# A nanobody against a bacterial ParB/Sulfiredoxin domain-containing protein

An aspartate stood out at this site, carrying a negative charge on a loop beside a strand with two phenylalanines. The target was a bacterial ParB/Sulfiredoxin domain-containing protein, possibly a single domain of it, and the binder was a 116-residue nanobody.

Target sequence: MKFKDCFVGEDGNVWRASSLIKASKDFVVFSFDVSSVDQSEILRWKLVNLHDYLNHSRRVYDANLTTPIILRSDGYIMNGWHRVIKALYLKVKYLPAKQFKVDLEPDFSVEDSCSEEESI

Starting nanobody: EVQLQASGGGLVQAGGSLRLSCAASRSTIIIIAMGWYRQAPGKQRELVASISRPGNKMYPDSVKGRFAISRDNAENTVYLQMNSLKPEDTAVYYCNTRDSSGRDFWGQGTQVTVSS

Numbering runs sequentially along each chain, without an antibody scheme. All structures and outcomes here were computed from models of the interface, not measured.

At the start, the nanobody's CDR2 lay along the target's strand, with backbone hydrogen bonds from Tyr59 to target Ser31 and from Lys57 to target Asp33. Ile32 of CDR1 rested on that aspartate, the target's Asp74. Each mutant was made from the running best and compared with it.

## The strand face and the flanking loops

The first mutant had leucine in place of Met58, a CDR2 residue that lay against the target's Phe30, Phe32 and Gln99. It was predicted to bind better and became the running best. Leucine kept Phe32 and Gln99 and reached Leu71, while contact with Phe30 faded and the binder's Arg98 eased away from target Lys101. A branched, less flexible side chain probably fitted this largely hydrophobic patch more snugly.

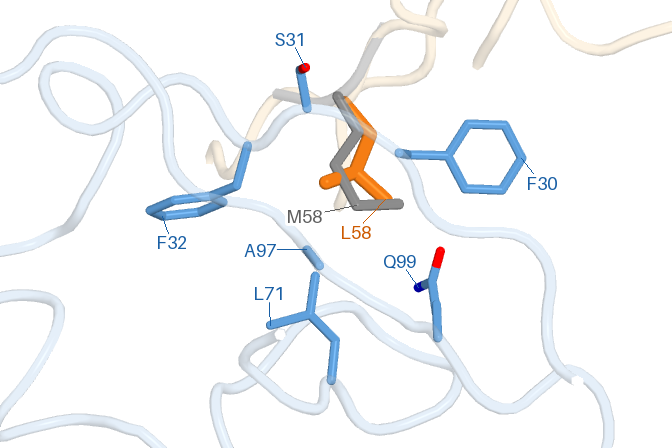
Leucine in place of Met58 near target Phe30, Phe32, Leu71 and Gln99, with the old side chain gray, the new one orange and target residues blue. Here and below, any dashes link polar atoms that lie close in one sampled model; a bond that most other predictions lack is treated as absent in the text.

In CDR3, asparagine went in place of Arg98, which now only grazed the target's Lys101. Predicted binding was far worse. The asparagine made no lasting contact with the target. Removing a positive charge near a lysine might have been expected to help, and the contacts did not explain the loss.

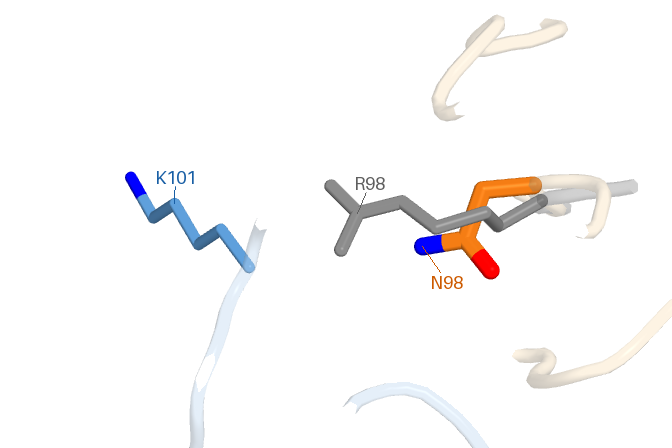
Asparagine in place of Arg98, with target Lys101.

Tyrosine was tried in place of Arg53, a CDR2 residue in faint contact with the target's Asp74. This mutant was predicted to bind far worse, and it could not be placed reliably on the target. A positive charge may have mattered near the aspartate, or the ring may have been hard to accommodate.

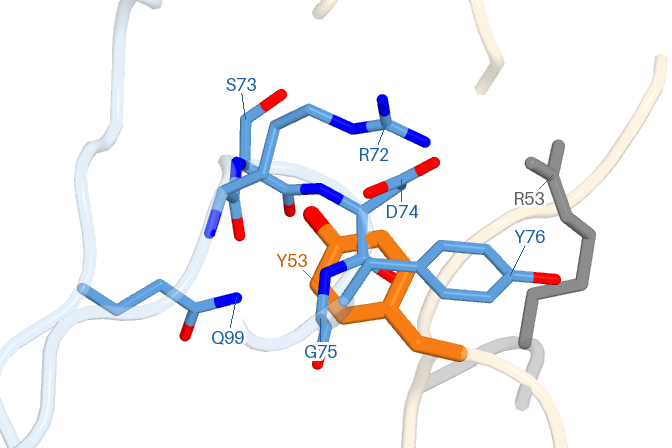
Tyrosine in place of Arg53, laid onto the earlier pose near target Ser73, Asp74 and Gly75.

The next mutant carried tyrosine in place of Leu58, which sat against the target's Phe32, Leu71 and Gln99. Its predicted binding was far worse, with no dependable model of the complex. Either the large ring or its polar hydroxyl could have been at fault.

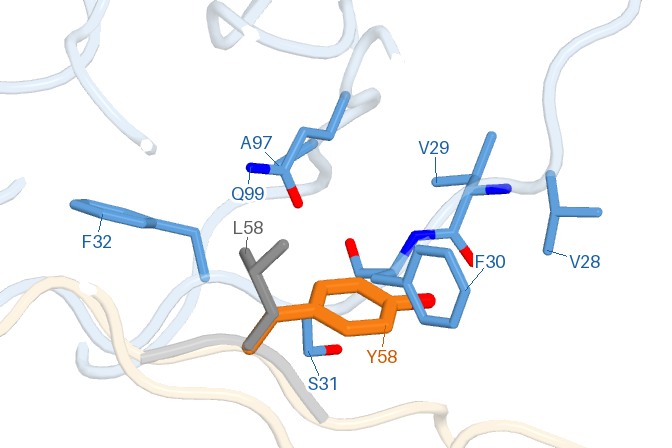
Tyrosine in place of Leu58, laid onto the earlier pose near target Phe30, Phe32 and Gln99.

Phenylalanine in place of Leu58 brought a ring without a hydroxyl to the same patch. It too was predicted to bind far worse, and its position on the target was uncertain. That pointed to the ring itself, presumably too broad and rigid for the space.

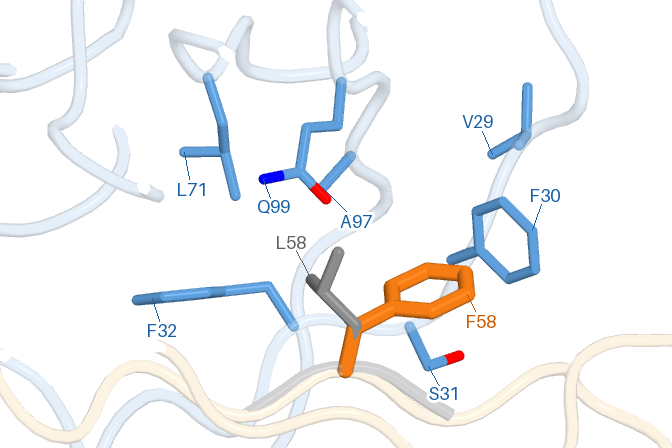
Phenylalanine in place of Leu58, laid onto the earlier pose near target Phe30, Phe32 and Leu71.

Arginine went in place of Lys57, whose backbone hydrogen-bonded to the target's Asp33 and Ser36. The mutant was predicted to bind about as well as the running best and was not kept. Arginine preserved those bonds and added a salt bridge to target Asp33 and a hydrogen bond to Ser35, while the binder's Ile32 and Arg53 engaged the Asp74 loop more closely. Polar contacts on an exposed edge may have done little more than replace bonds to water.

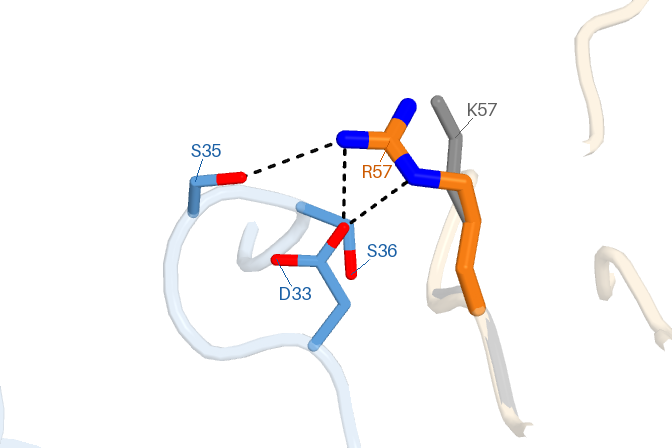
Arginine in place of Lys57, with target Asp33, Ser35 and Ser36.

Another mutant put arginine in place of Leu58, the residue facing target Phe32, Leu71 and Gln99. It was predicted to bind far worse, and no convincing complex emerged. A long, charged side chain was probably costly to bury among hydrophobic groups.

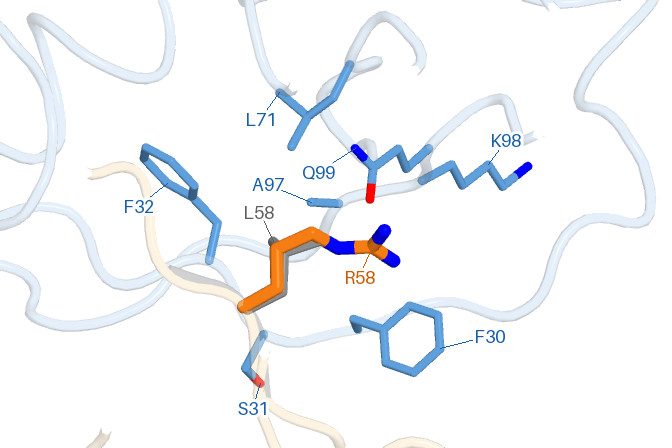
Arginine in place of Leu58, laid onto the earlier pose near target Phe32, Leu71 and Gln99.

## CDR2 between the strand edge and the Asp74 loop

Two substitutions came together: lysine in place of Ser52, which skimmed the target's Asp74 and Gly75, and aspartate in place of Tyr59, which paired with target Ser31 and leaned on Tyr94. The pair was predicted to bind far worse and left the binding mode unresolved. Crowding at the loop or loss of the ring along the strand could each have been responsible.

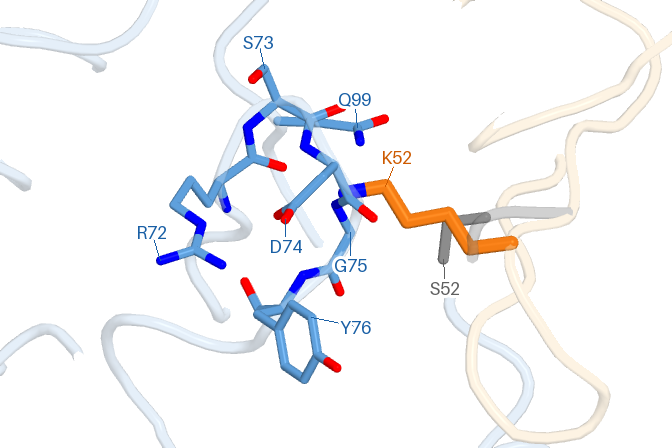
Lysine in place of Ser52, laid onto the earlier pose near target Asp74, Gly75 and Gln99.

Arginine was then put in place of Pro54, which made only glancing contact with the target's Ser36, Asp38, Asp74, Gly75 and Tyr76. Predicted binding was better, and this mutant became the running best. The arginine formed salt bridges with target Glu10, Glu41 and Asp74 and lay along Gly75 and Tyr76. Its backbone hydrogen-bonded to that of Asp74, and the binder's Ile32, Ser52 and Asn56 also gained contacts with the loop.

The acidic cluster apparently outweighed repulsion from the target's nearby Arg72. Replacing proline also freed a backbone NH, which may have helped the loops pair.

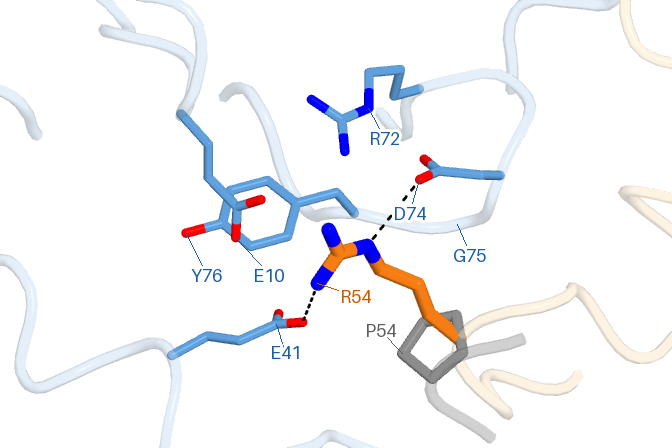
Arginine in place of Pro54, with target Glu10, Glu41, Arg72, Asp74 and Tyr76.

One mutant combined asparagine in place of Tyr59, still backbone-bonded to target Ser31, with tryptophan in place of Gly102, a CDR3 residue just within reach of target Lys101 and Val102. It was predicted to bind far worse and gave no trustworthy pose. Tryptophan may have crowded CDR3, or asparagine may have supported the strand poorly, but the effects could not be separated.

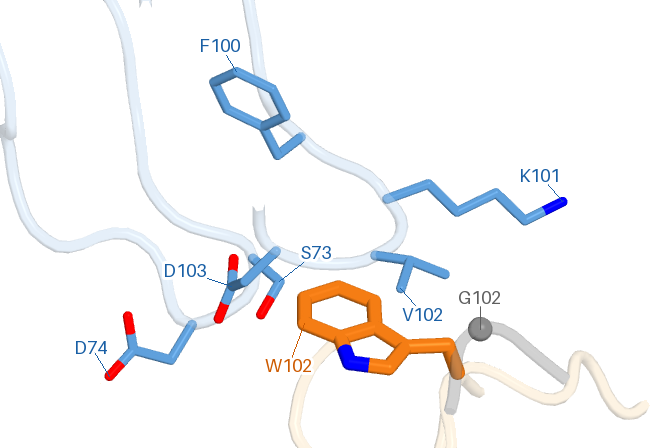
Tryptophan in place of Gly102, laid onto the earlier pose near target Lys101, Val102 and Asp103.

Aspartate in place of Gly55, which brushed the target's Ser36, was paired with lysine in place of Tyr59, the partner of target Ser31. Binding was predicted to be far worse, with no settled placement. The aspartate would have brought negative charge near an acidic region. Every mutant with a non-aromatic residue at 59 had also fared badly, although each carried a second substitution.

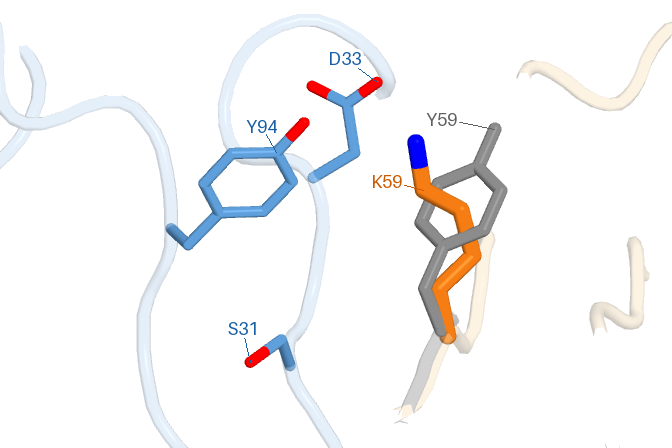
Lysine in place of Tyr59, laid onto the earlier pose near target Ser31, Asp33 and Tyr94.

Lysine was tried in place of Arg53, at the fringe of the target's Asp74. Predicted binding was essentially unchanged, and arginine stayed. Lysine made the same faint contact. Set beside the tyrosine mutant, this suggested that a flexible, positive side chain suited the position.

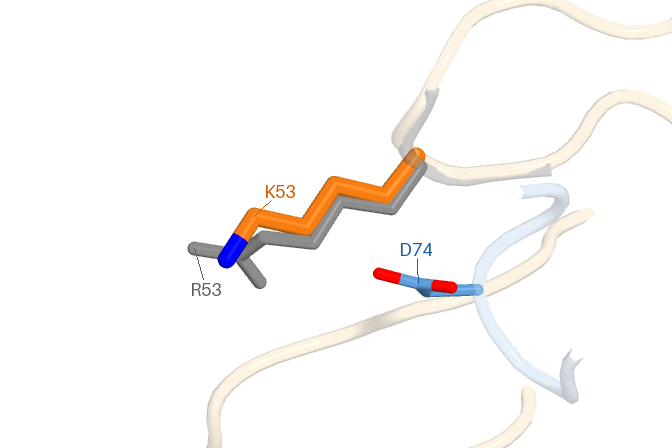
Lysine in place of Arg53, with target Asp74.

Tyrosine in place of Asn56, which rested on the target's Phe32 and Gly75, came with glutamine in place of Gly102, at the margin of target Lys101 and Val102. This mutant was predicted to bind worse. The tyrosine kept Phe32, reached Ser36, Val37, Asp38 and Ile77, and hydrogen-bonded to Glu41 on the target. The glutamine stayed peripheral, and the binder's Arg98 bonded to the backbone of target Lys101.

However, the binder's Ser52 and Arg54 lost their hydrogen bonds to the backbone of target Asp74. The ring may have pushed CDR2 off that loop, though the glutamine could have contributed.

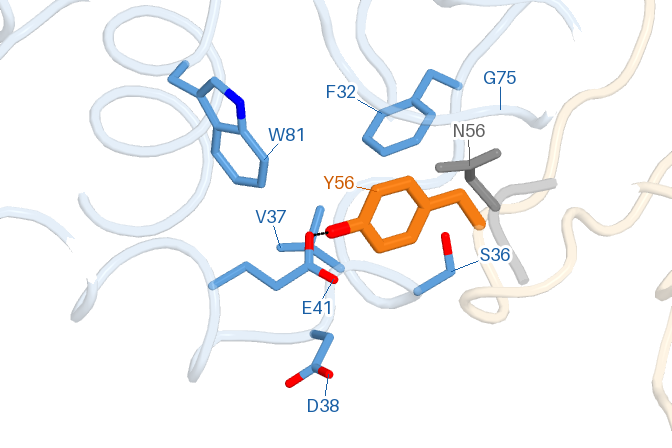
Tyrosine in place of Asn56, with target Phe32, Ser36, Val37, Asp38 and Glu41.

## The phenylalanine patch and its surroundings

Proline went in place of Leu58, which by now touched the target's Phe30 as well as Phe32, Leu71 and Gln99. The mutant was predicted to bind far worse and lacked a credible pose. Proline probably distorted the strand between the binder's backbone-bonded residues 57 and 59, and filled less of the patch.

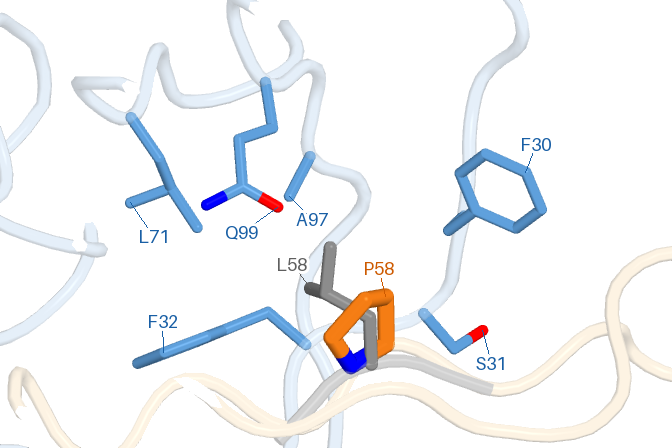
Proline in place of Leu58, laid onto the earlier pose near target Phe30, Ser31 and Phe32.

Arginine in place of Leu58 was tried again on that patch, now with Arg54 in the binder. Once more the prediction was for far worse binding. This time a complex could be modelled, in which arginine touched target Phe30 and hydrogen-bonded to Gln99 but gave up Phe32 and Leu71. The polar bond apparently could not repay the lost hydrophobic packing.

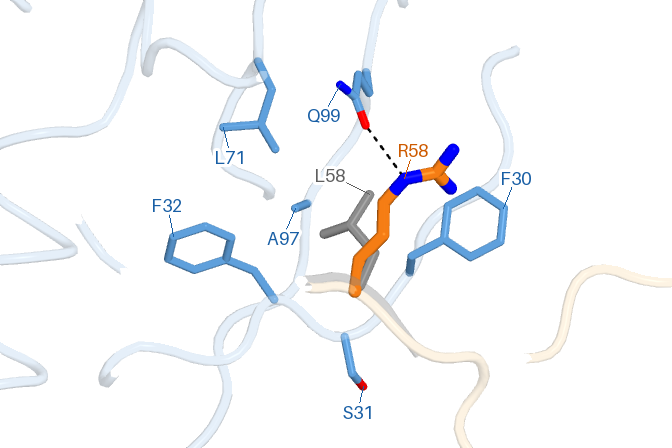
Arginine in place of Leu58, with target Phe30, Phe32, Leu71 and Gln99.

The following mutant had asparagine in place of Ala33, a CDR1 residue without regular target contact, and alanine in place of Asn56, which lay on target Phe32 and Gly75. It was predicted to bind better, and both substitutions passed into the running best. Alanine kept those contacts, while Asn33 just reached target Gln99. The binder's Ser52 traded its bond to the backbone of target Asp74 for one to Gln99, and settled against Asp74. A small nonpolar residue at 56 may have let CDR2 seat more comfortably, but neither substitution was tested alone.

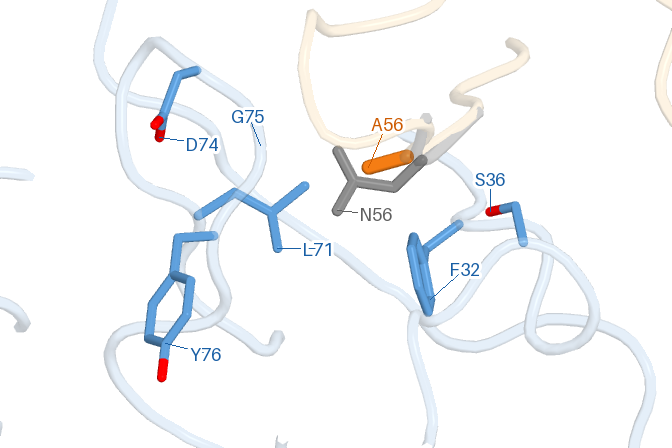
Alanine in place of Asn56, with target Phe32, Asp74 and Gly75.

## The rim of the interface

In CDR3, tyrosine went in place of Asp104, which formed a salt bridge with the target's Lys101. Predicted binding became far worse, and the complex could not be modelled with confidence. The aspartate had probably offset the positive charges of that lysine and the binder's own Arg98.

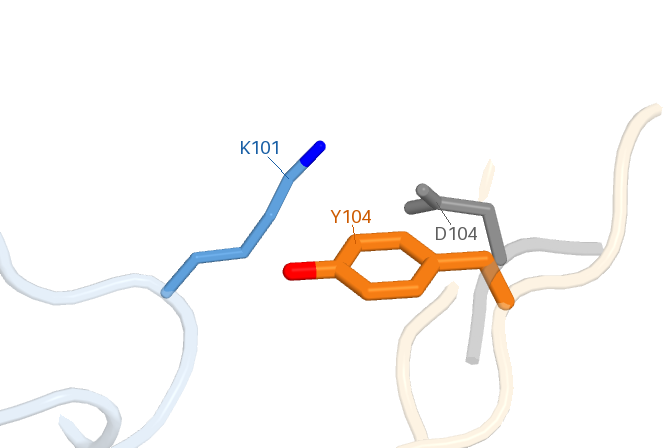
Tyrosine in place of Asp104, laid onto the earlier pose near target Lys101.

Phenylalanine was put in place of Tyr59, whose backbone paired with the target's Ser31. The mutant was predicted to bind about equally well and was not carried forward. The pairing survived, and the binder's Lys64 came to rest on Ser31. The hydroxyl therefore seemed dispensable while the ring remained.

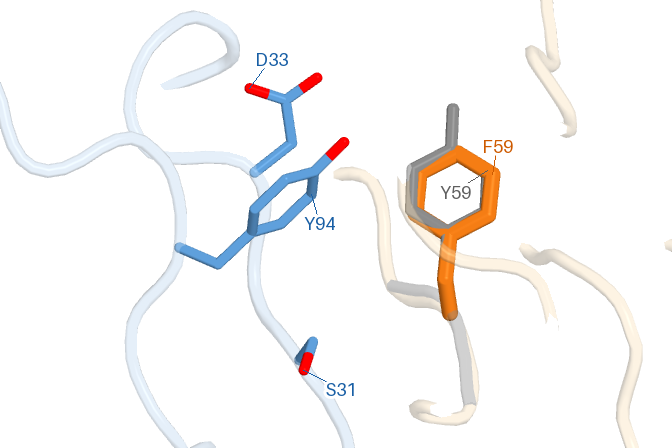
Phenylalanine in place of Tyr59, with target Ser31, Asp33 and Tyr94.

Arginine was tried in place of Gly55, in light contact with the target's Ser36. Predicted binding hardly moved, so glycine stayed. Arginine touched Ser36 just as lightly and probably pointed into solvent, which suggested that glycine was not essential there.

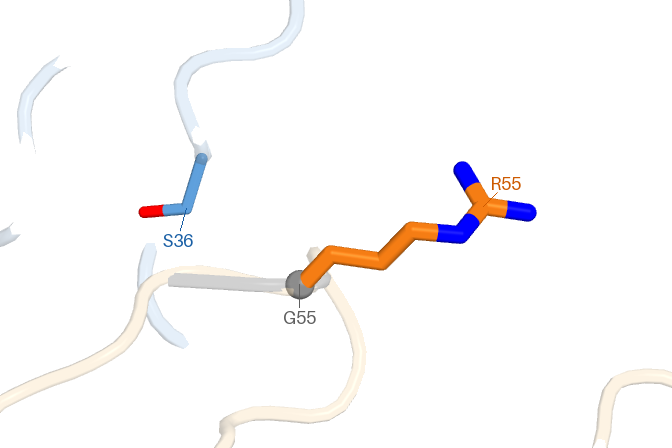
Arginine in place of Gly55, with target Ser36.

## The whole interface

The best design overall carried asparagine in place of Ala33, arginine in place of Pro54, alanine in place of Asn56 and leucine in place of Met58. It was predicted to bind far better than the starting nanobody, with a confidently modelled interface.

Final nanobody: EVQLQASGGGLVQAGGSLRLSCAASRSTIIIINMGWYRQAPGKQRELVASISRRGAKLYPDSVKGRFAISRDNAENTVYLQMNSLKPEDTAVYYCNTRDSSGRDFWGQGTQVTVSS

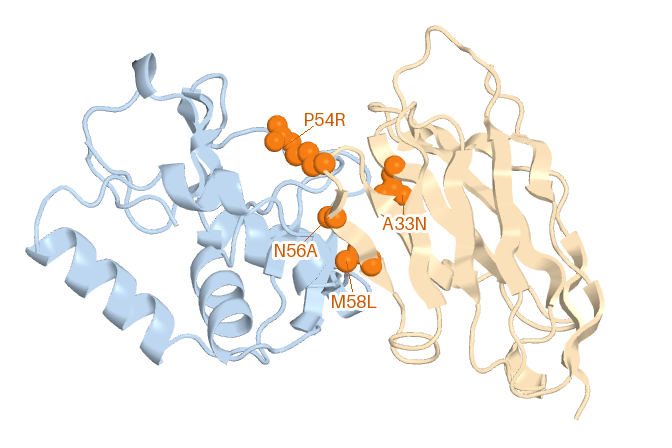
The final complex, with the target pale blue, the binder pale orange and the side chains that differ from the start as orange spheres.

The predictions favored an interface carried by CDR2, with the backbones of binder residues 57 and 59 paired to target Asp33 and Ser31. They favored leucine at 58, against the target's Phe30, Phe32, Leu71 and Gln99, and arginine at 54, among its Glu10, Glu41 and Asp74. Alanine at 56 did well together with asparagine at 33. Around that core, they supported keeping a positive residue at 53, an aromatic ring at 59, and both Arg98 and Asp104 near the target's Lys101.

They argued against rings, arginine or proline at 58, tyrosine at 53 or 104, and asparagine at 98. Less certainly, since these came only in pairs, they disfavored bulk at 52, 56 or 102, aspartate at 55 and non-aromatic residues at 59. Extra polar contacts were no guarantee of better predicted binding, especially when they came at the expense of the phenylalanine patch or the backbone of the target's Asp74 loop.